# Mutating a nanobody against a halobacterial PD(D/E)XK protein

The nanobody covers a surface of strands, short helices and loops, where aromatic and aliphatic side chains lie among many acidic ones. This surface belongs to the target, a PD(D/E)XK endonuclease domain-containing protein from Halobacteria. All structures and binding outcomes here are computed predictions, not laboratory measurements.

Target: MKVGLSVSVPFGDSDRYDLLVDDYETLYRVQCKTGSWVNGSIRFNLYSSTVEESGRVDTDYTPDEIDAYAVYSPKTEHVYWVPIGDTGNGEMRLRVEDPHPKAPKSRINWAEEYRLTEQII

Starting binder: QVQLVESGGGLVQAGGSLRLSCAASGITIRFNVMAWYRQDPGKQRALVARIFISGSTEYDDSVKGRFTISRDNAKNTVHLQMNSLKPEDTAVYYCNAEDRIYLKDYWGQGTQVTVSS

Folding the sequences together gives this model.
Amino acid sequence: MKVGLSVSVPFGDSDRYDLLVDDYETLYRVQCKTGSWVNGSIRFNLYSSTVEESGRVDTDYTPDEIDAYAVYSPKTEHVYWVPIGDTGNGEMRLRVEDPHPKAPKSRINWAEEYRLTEQII
Amino acid sequence: QVQLVESGGGLVQAGGSLRLSCAASGITIRFNVMAWYRQDPGKQRALVARIFISGSTEYDDSVKGRFTISRDNAKNTVHLQMNSLKPEDTAVYYCNAEDRIYLKDYWGQGTQVTVSS
């Protein structure tokens, strides 16, 4: 029988993931993000930022470092599970509201396809 | 290693029902897009039904209202309930998992569904 999910927090701060999620088949390194609301979409960054003497440095997350993002949206009050393989560079937007009828054609990442219905804790 | 094992196919008369099951191991269906495809001789596999991480679903027009994709995350299984079967539903049905972490598709061995008139 399948057991539920186990969630752990890494000991220390050297890893670039916030959580480990264990479903007893696979262990996922998860980066937690809070998405912002932009024109009917949830936007989140695919990088971390640090301040160095040369200025702000943005460092993209890579598949070597994380497996997925858990994105919380204050607007929708839901969490979205976004595998890193579905992400590009810089930022990603998850569409919640229908696009403007005259908007340019482009691939849409629908938030509903990523919405997590189960609590990870 | 990832394995998808289909079961529940067989011979059924038109108007009948079948329930296909796909048992997954080495992959978690909860965090993956799962689907059923069908293949007719000499053709490429065609989407029948898809279930997203959220549990939302998508169906080919020819099966809407007759087929239902579902999942049991605790048992790591995906199902296709096939009702009101027609002879044109005869095909090999495949379970599919899209691993979007490593951008790889996984396929089962297929299960034959034959609907006699």
């Amino acid at each position: 029988m399948k057991v539920g999910l186990s969630v752990s927090v890494p000991f220390g701060d050297s890893d670039r993931y916030d959580l480990l999620v264990d479903d007893y088949e696979t262990l996922y390194r998860v980066q937690c993000k809070t998405g912002s609301w932009v024109n009917g979409s949830i936007r989140f960054n695919l990088y971390s930022s640090t301040v160095e003497e040369s200025g702000r440095v943005d460092t993209d997350y890579t598949p070597d470092e994380i497996d997925a993002y858990a994105v919380y949206s204050p607007k929708t009050e839901h969490v979205y599970w976004v595998p890193i393989g579905d992400t590009g560079n810089g930022e990603m937007r998850l569409r919640v509201e229908d696009p403007h009828p005259k908007a340019p054609k482009s691939r849409i990442n629908w938030a509903e396809e990523y919405r997590l219905t189960e609590q990870i804790i | 290693q990832v394995q998808l094992v289909e079961s529940g196919g067989g011979l059924v008369q038109a108007g009948g029902s079948l329930r296909l099951s796909c048992a997954a191991s080495g992959i978690t269906i909860r965090f993956n897009v799962m689907a059923w495809y069908r293949q007719d001789p000499g053709k490429q596999r065609a989407l029948v039904a898809r279930i997203f991480i959220s549990g939302s679903t998508e169906y080919d027009d020819s099966v809407k209202g007759r087929f239902t994709i579902s999942r049991d995350n605790a048992k790591n299984t995906v199902h296709l309930q096939m009702n009101s079967l027609k002879p044109e539903d005869t095909a090999v049905y495949y379970c599919n998992a899209e691993d979007r972490i490593y951008l790889k598709d996984y396929w089962g061995q297929g299960t034959q569904v034959t609907v006699s008139s």

Numbering is sequential along each chain, not by an antibody scheme. All mutations are in the binder, whose binding loops are CDR1, CDR2 and CDR3. Each mutant is made from, and compared with, the best design so far.

## 1. R100H

Problem: What does R100H do in CDR3?

Solution: It ranks lower and is dropped. Histidine still lies against target Pro83 and Asp86, but the salt bridge to Asp86 becomes a hydrogen bond. This acid probably prefers a fully charged partner.

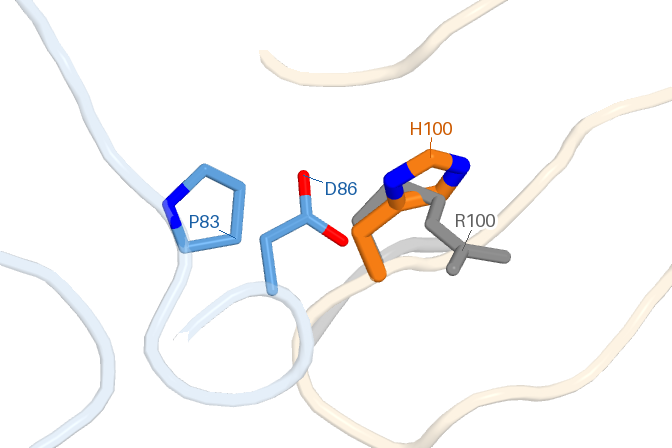
R100H beside target Pro83 and Asp86, with the old side chain gray, the new one orange and target residues blue. Only one of the repeated predictions is pictured each time, with dashes for its possible hydrogen bonds; some don't hold up in repeat predictions, and the text doesn't count them.

## 2. I53M

Problem: How does I53M fare in CDR2?

Solution: It is predicted to be advantageous and is carried forward. Methionine keeps isoleucine's contact with target Trp81 and adds Tyr114, suggesting that a longer, flexible chain fits this aromatic patch better. Binder Phe31 also gains target Val21.

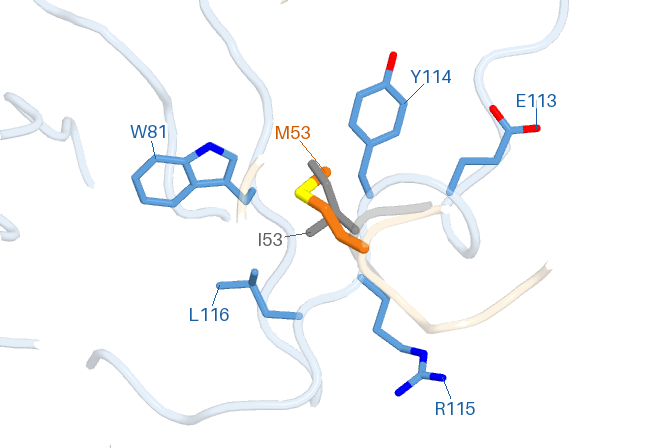
I53M near target Trp81, Tyr114 and Leu116.

## 3. T28N/Y102R

Problem: What follows from T28N/Y102R in CDR1 and CDR3?

Solution: The modelled interaction gets stronger, and both mutations are kept. Binder Thr28 hydrogen-bonds to target Asp23; asparagine bonds to that residue's backbone and also touches target Glu25. Binder Tyr102 only grazes target Asp67, and arginine finds no steady partner, though its charge may suit the acidic surface. Neither mutation can be credited alone.

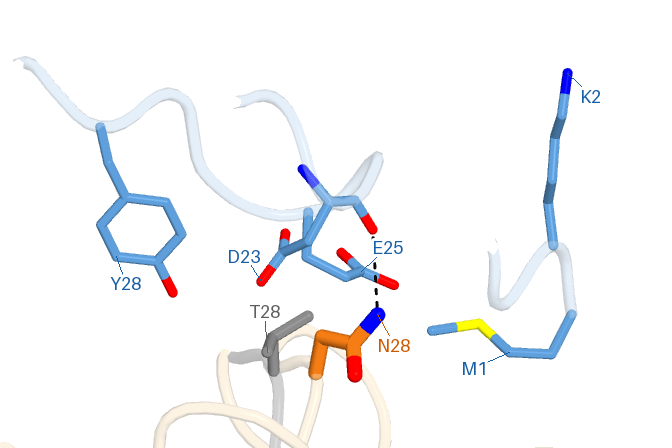
T28N near target Asp23, Glu25 and Tyr28.

## 4. S54E/E58Y

Problem: How does CDR2 respond to S54E/E58Y?

Solution: The mutant ranks far lower and is discarded. No reliable binding arrangement emerges, so its contacts are unknown. Binder Ser54 hydrogen-bonds to the backbone of target Glu112, where a glutamate could be crowded and repelled, but E58Y may contribute too.

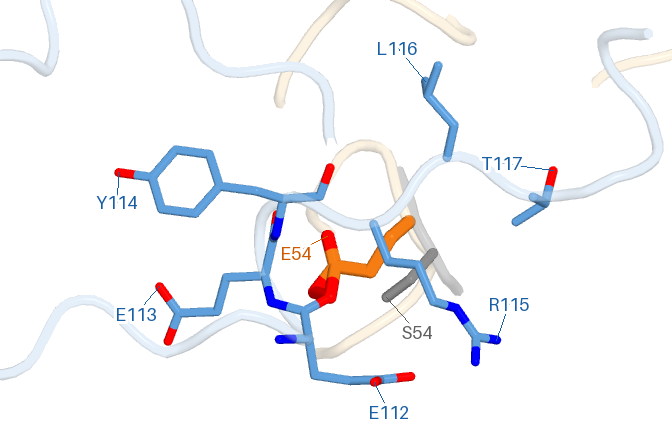
S54E near target Glu112, Glu113 and Arg115.

## 5. S54A/T57P

Problem: What about S54A/T57P in the same loop?

Solution: This mutant ranks higher and becomes the best design so far. Alanine gives up serine's bond to target Glu112 but keeps the backbone pairing with target Arg115, while binder Ser56 settles against Glu112. Position 57 has no lasting contact before or after. Proline may stiffen the loop, but the two effects cannot be separated.

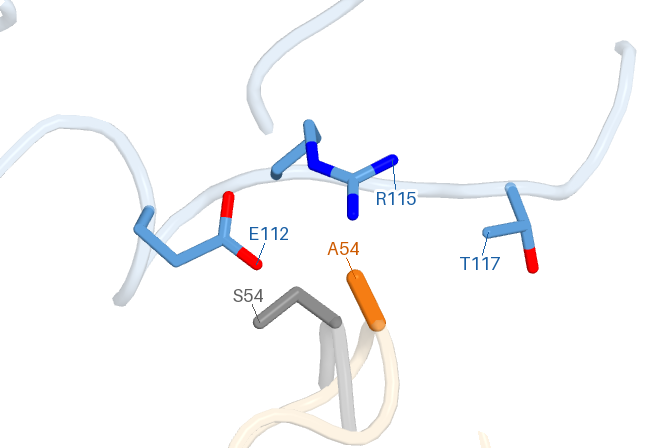
S54A beside target Glu112, Arg115 and Thr117.

## 6. N28P/F52L

Problem: Where does N28P/F52L, in CDR1 and CDR2, rank?

Solution: It ranks lower and is dropped. Proline cannot donate asparagine's hydrogen bond to the backbone of target Asp23, a plausible cost. Leucine keeps phenylalanine's contact with target Glu113 and adds Glu112, so its role is unclear.

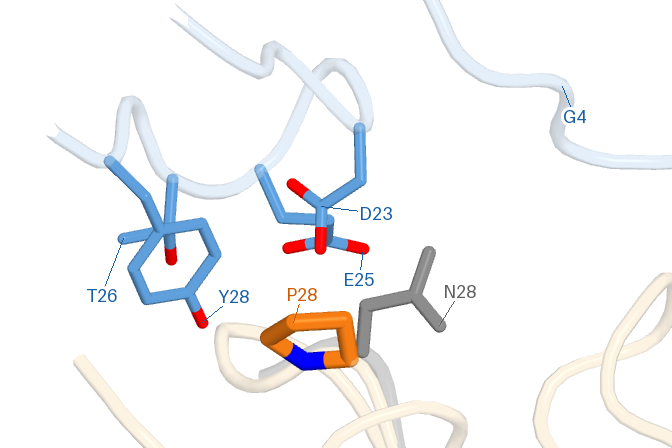
N28P near target Asp23, Glu25 and Tyr28.

## 7. A54Y

Problem: What does an aromatic ring do in A54Y?

Solution: The modelled interaction gets weaker, so alanine stays. Tyrosine adds a hydrogen bond to target Arg115 and touches Thr117, but binder Ser56 no longer rests against target Glu112. The ring may disturb the fit of CDR2.

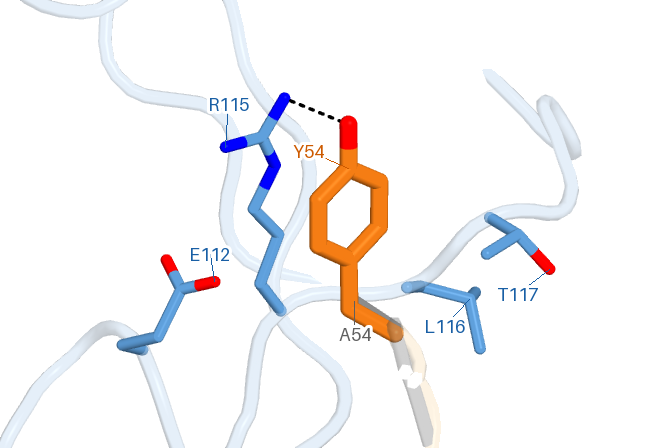
A54Y beside target Glu112, Arg115 and Thr117.

## 8. R30N/F31I

Problem: How does CDR1 take R30N/F31I?

Solution: The pair is predicted to be damaging and is dropped. Binder Arg30's salt bridge to target Glu118 and backbone bond to Gly4 give way to a contact with target Ile120. Isoleucine misses target Val21 and Leu116, which phenylalanine reaches. Either loss could matter.

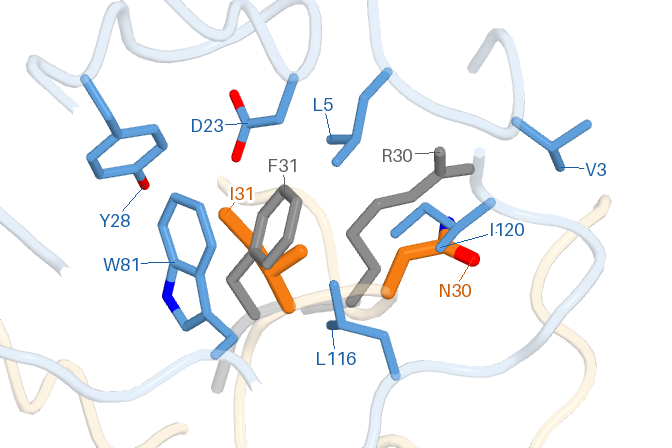
R30N/F31I near target Leu5, Trp81, Leu116 and Ile120.

## 9. S56H/R100E

Problem: What is the effect of S56H/R100E in CDR2 and CDR3?

Solution: The modelled interaction gets much weaker, and neither mutation is kept. Glutamate puts a negative charge beside target Asp86, probably replacing the salt bridge with repulsion. Histidine still touches target Glu112 but lacks serine's hydrogen bond.

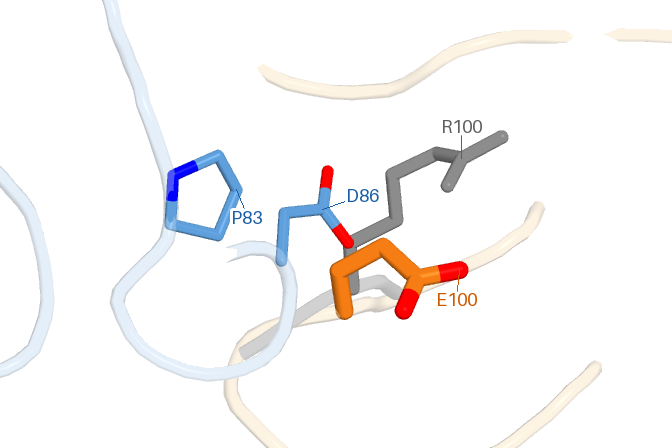
R100E beside target Pro83 and Asp86.

## 10. N28D

Problem: What happens when N28D turns a CDR1 amide into an acid?

Solution: The mutant ranks far lower, so asparagine stays. Aspartate leaves target Asp23 and Glu25 and merely brushes Val3. The binder shifts, and its Arg30 loses the salt bridge to target Glu118. Since the side chain's shape hardly changes, charge repulsion is the likely cause.

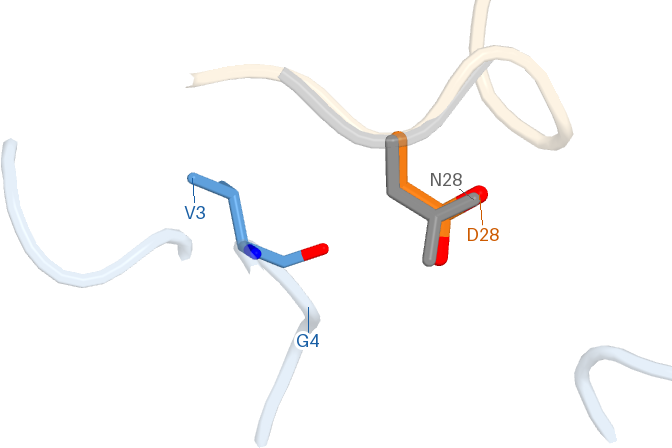
N28D near target Val3 and Gly4, with the old binder laid onto the new pose.

## 11. N28I/M53I

Problem: How do the two isoleucines of N28I/M53I fare?

Solution: They are predicted to be severely damaging and are discarded. The binder cannot be placed reliably, so contacts offer no explanation. Isoleucine lacks the amide that bonds to target Asp23, and M53I undoes an earlier gain beside target Trp81 and Tyr114; both may count.

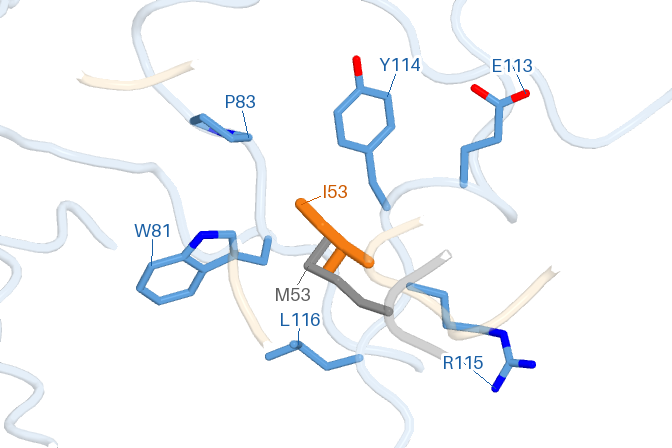
M53I near target Trp81, Tyr114 and Leu116.

## 12. F52K/R102L

Problem: F52K/R102L moves a positive charge from CDR3 to CDR2. What results?

Solution: The mutant ranks far lower and is dropped. Lysine trades phenylalanine's contact with target Glu113 for Glu112, without forming a salt bridge. Leucine loses arginine's faint contact with target Thr26. Binder Arg30 also parts from target Glu118, so some of the cost may be indirect.

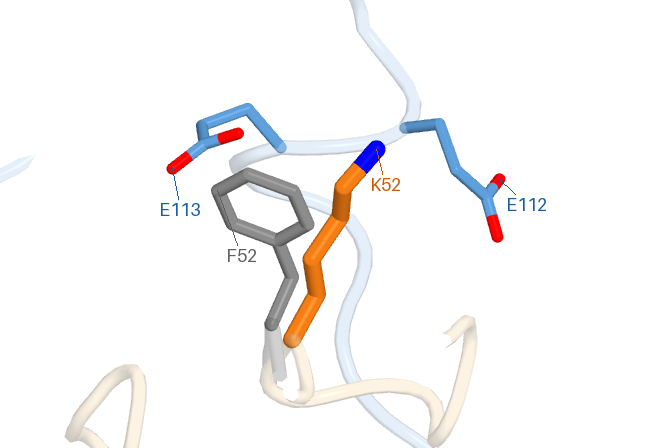
F52K beside target Glu112 and Glu113.

## 13. F31M

Problem: What does F31M alone do in CDR1?

Solution: The modelled interaction gets weaker, so phenylalanine stays. Methionine holds target Leu5, Trp81 and Leu116 and gains Ile120, but loses Val21 and Tyr28. Binder Arg30 loses its salt bridge too. The rigid ring may both fill this patch and position its neighbor.

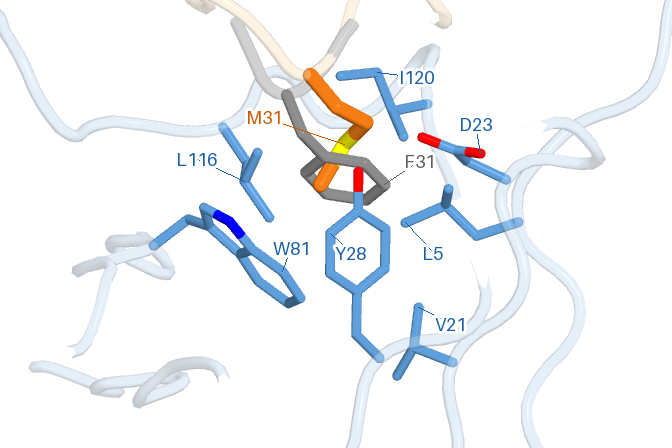
F31M among target Leu5, Val21, Tyr28, Trp81 and Leu116.

## 14. S56V/R102N

Problem: Where does S56V/R102N, in CDR2 and CDR3, rank?

Solution: It ranks lower and is not kept. Valine touches target Glu112 but has no hydroxyl to bond with it. Asparagine removes a positive charge and a glancing contact with target Thr26. Either change could be responsible.

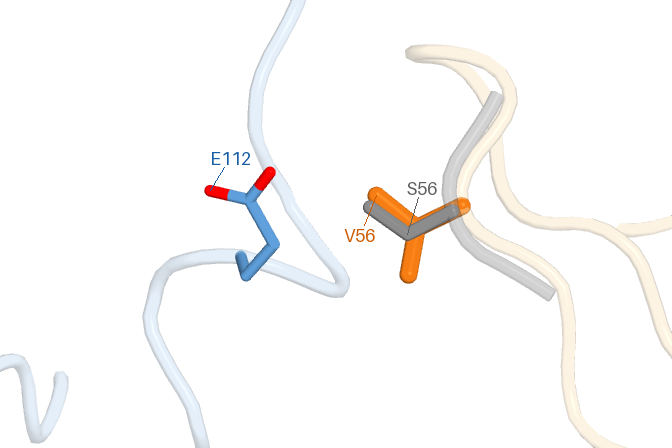
S56V beside target Glu112.

## 15. R30S/F52N

Problem: What do the small polar residues of R30S/F52N do?

Solution: They are predicted to be damaging and are dropped. Asparagine hydrogen-bonds to target Glu113 and the Glu112 backbone, but serine touches only target Ile120. Losing arginine's hold on target Gly4, Leu5 and Glu118 may outweigh the new bonds.

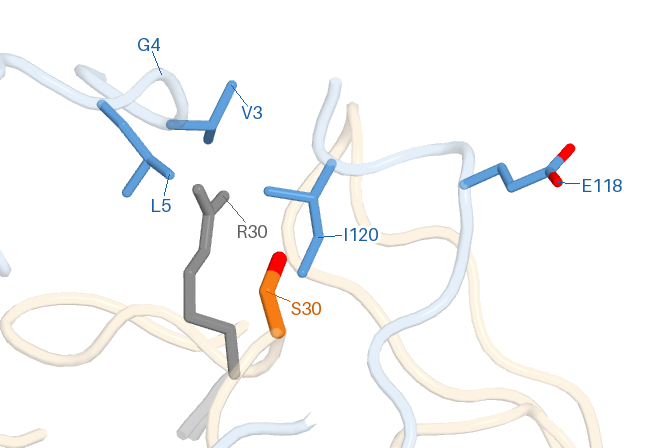
R30S near target Gly4, Leu5, Glu118 and Ile120.

## 16. I27N/M53A

Problem: What comes of I27N/M53A in CDR1 and CDR2?

Solution: The modelled interaction gets much weaker, and the pair is discarded. Alanine loses methionine's contacts with target Trp81, Tyr114 and Leu116, while binder position 27 remains marginal near target Glu25. Lost hydrophobic packing is a likely cause, although I27N could also unsettle CDR1.

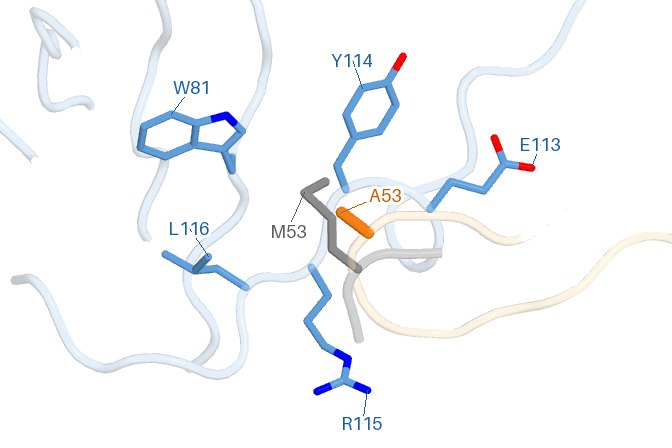
M53A near target Trp81, Tyr114 and Leu116.

## 17. F31L/I101N

Problem: How does F31L/I101N fare in CDR1 and CDR3?

Solution: It is predicted to be tolerated, ranking about level with the best design so far, which stays. Leucine keeps all of phenylalanine's partners except target Val21. Asparagine retains target Tyr28 and Pro83, loses Asp67 and hydrogen-bonds to Trp81. The mutations may each be neutral or may offset one another.

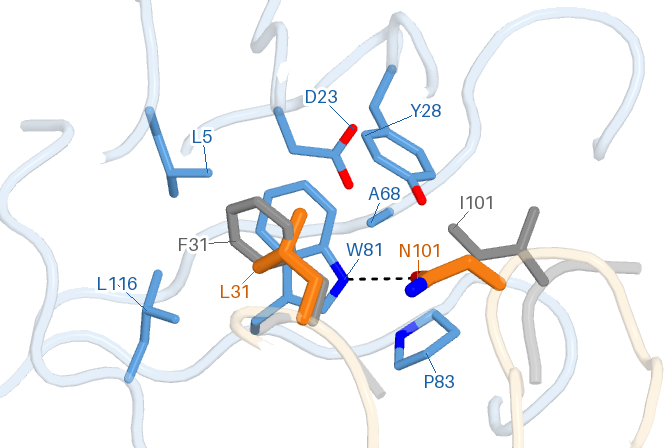
F31L/I101N among target Leu5, Tyr28, Trp81 and Pro83.

## 18. R30K/F52I

Problem: What is the effect of R30K/F52I in CDR1 and CDR2?

Solution: The mutant ranks far lower and is dropped. Lysine bonds to the backbone of target Ile120 instead of engaging Gly4 and Glu118, suggesting that charge alone cannot replace arginine. Isoleucine touches target Glu112 as well as Glu113, but may share the cost, since binder Ser56 loses its packing on Glu112.

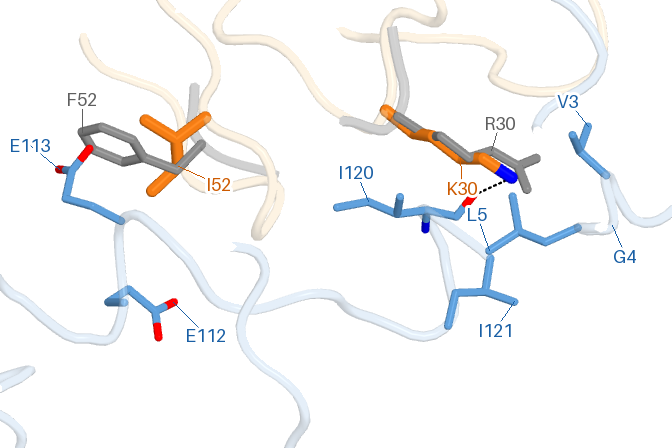
R30K/F52I near target Gly4, Glu112, Glu113, Glu118 and Ile120.

## 19. A54N

Problem: How does CDR2 respond to A54N?

Solution: The mutation is predicted to be severely damaging, so alanine stays. Asparagine keeps target Arg115 and adds hydrogen bonds to Glu112, yet binder Ser56 and Arg30 lose packing on target Glu112 and Glu118, respectively. Crowding is possible, but the contacts do not explain why the bulkier tyrosine costs less.

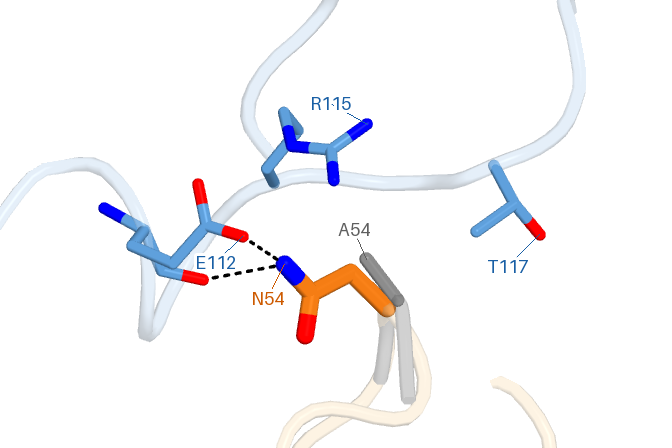
A54N beside target Glu112, Arg115 and Thr117.

## What this target wants from a binder

The best design overall is mutant 5, which carries T28N/I53M/S54A/T57P/Y102R. It ranks far higher than the start, and its interface is confidently predicted.

Final binder: QVQLVESGGGLVQAGGSLRLSCAASGINIRFNVMAWYRQDPGKQRALVARIFMAGSPEYDDSVKGRFTISRDNAKNTVHLQMNSLKPEDTAVYYCNAEDRIRLKDYWGQGTQVTVSS

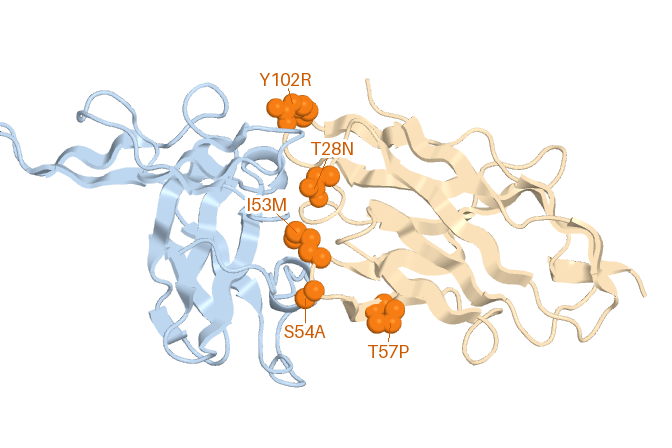
The final complex, with the target pale blue, the binder pale orange and side chains that differ from the start as orange spheres.

The predictions favor hydrophobic coverage around target Trp81 and Leu116, supplied by binder Phe31 and the long chain of Met53. Binder Ile101 covers target Tyr28 and Pro83, although F31L/I101N is tolerated as a pair.

Around this core, they favor specific partners for the target's acids: binder Arg30 for Glu118, Arg100 for Asp86, Asn28 for the Asp23 backbone and Ser56 for Glu112. Binder Phe52 rests on target Glu113, and a small Ala54 pairs its backbone with target Arg115. Support for Arg30, Phe52 and Ser56 comes only from paired mutations, and the separate value of binder Pro57 and Arg102 is unknown.

The predictions disfavor acidic residues facing the target's acids, anything larger than serine at binder position 54, and shorter side chains at 53. Extra hydrogen bonds appear to be a poor trade when other residues lose their established contacts.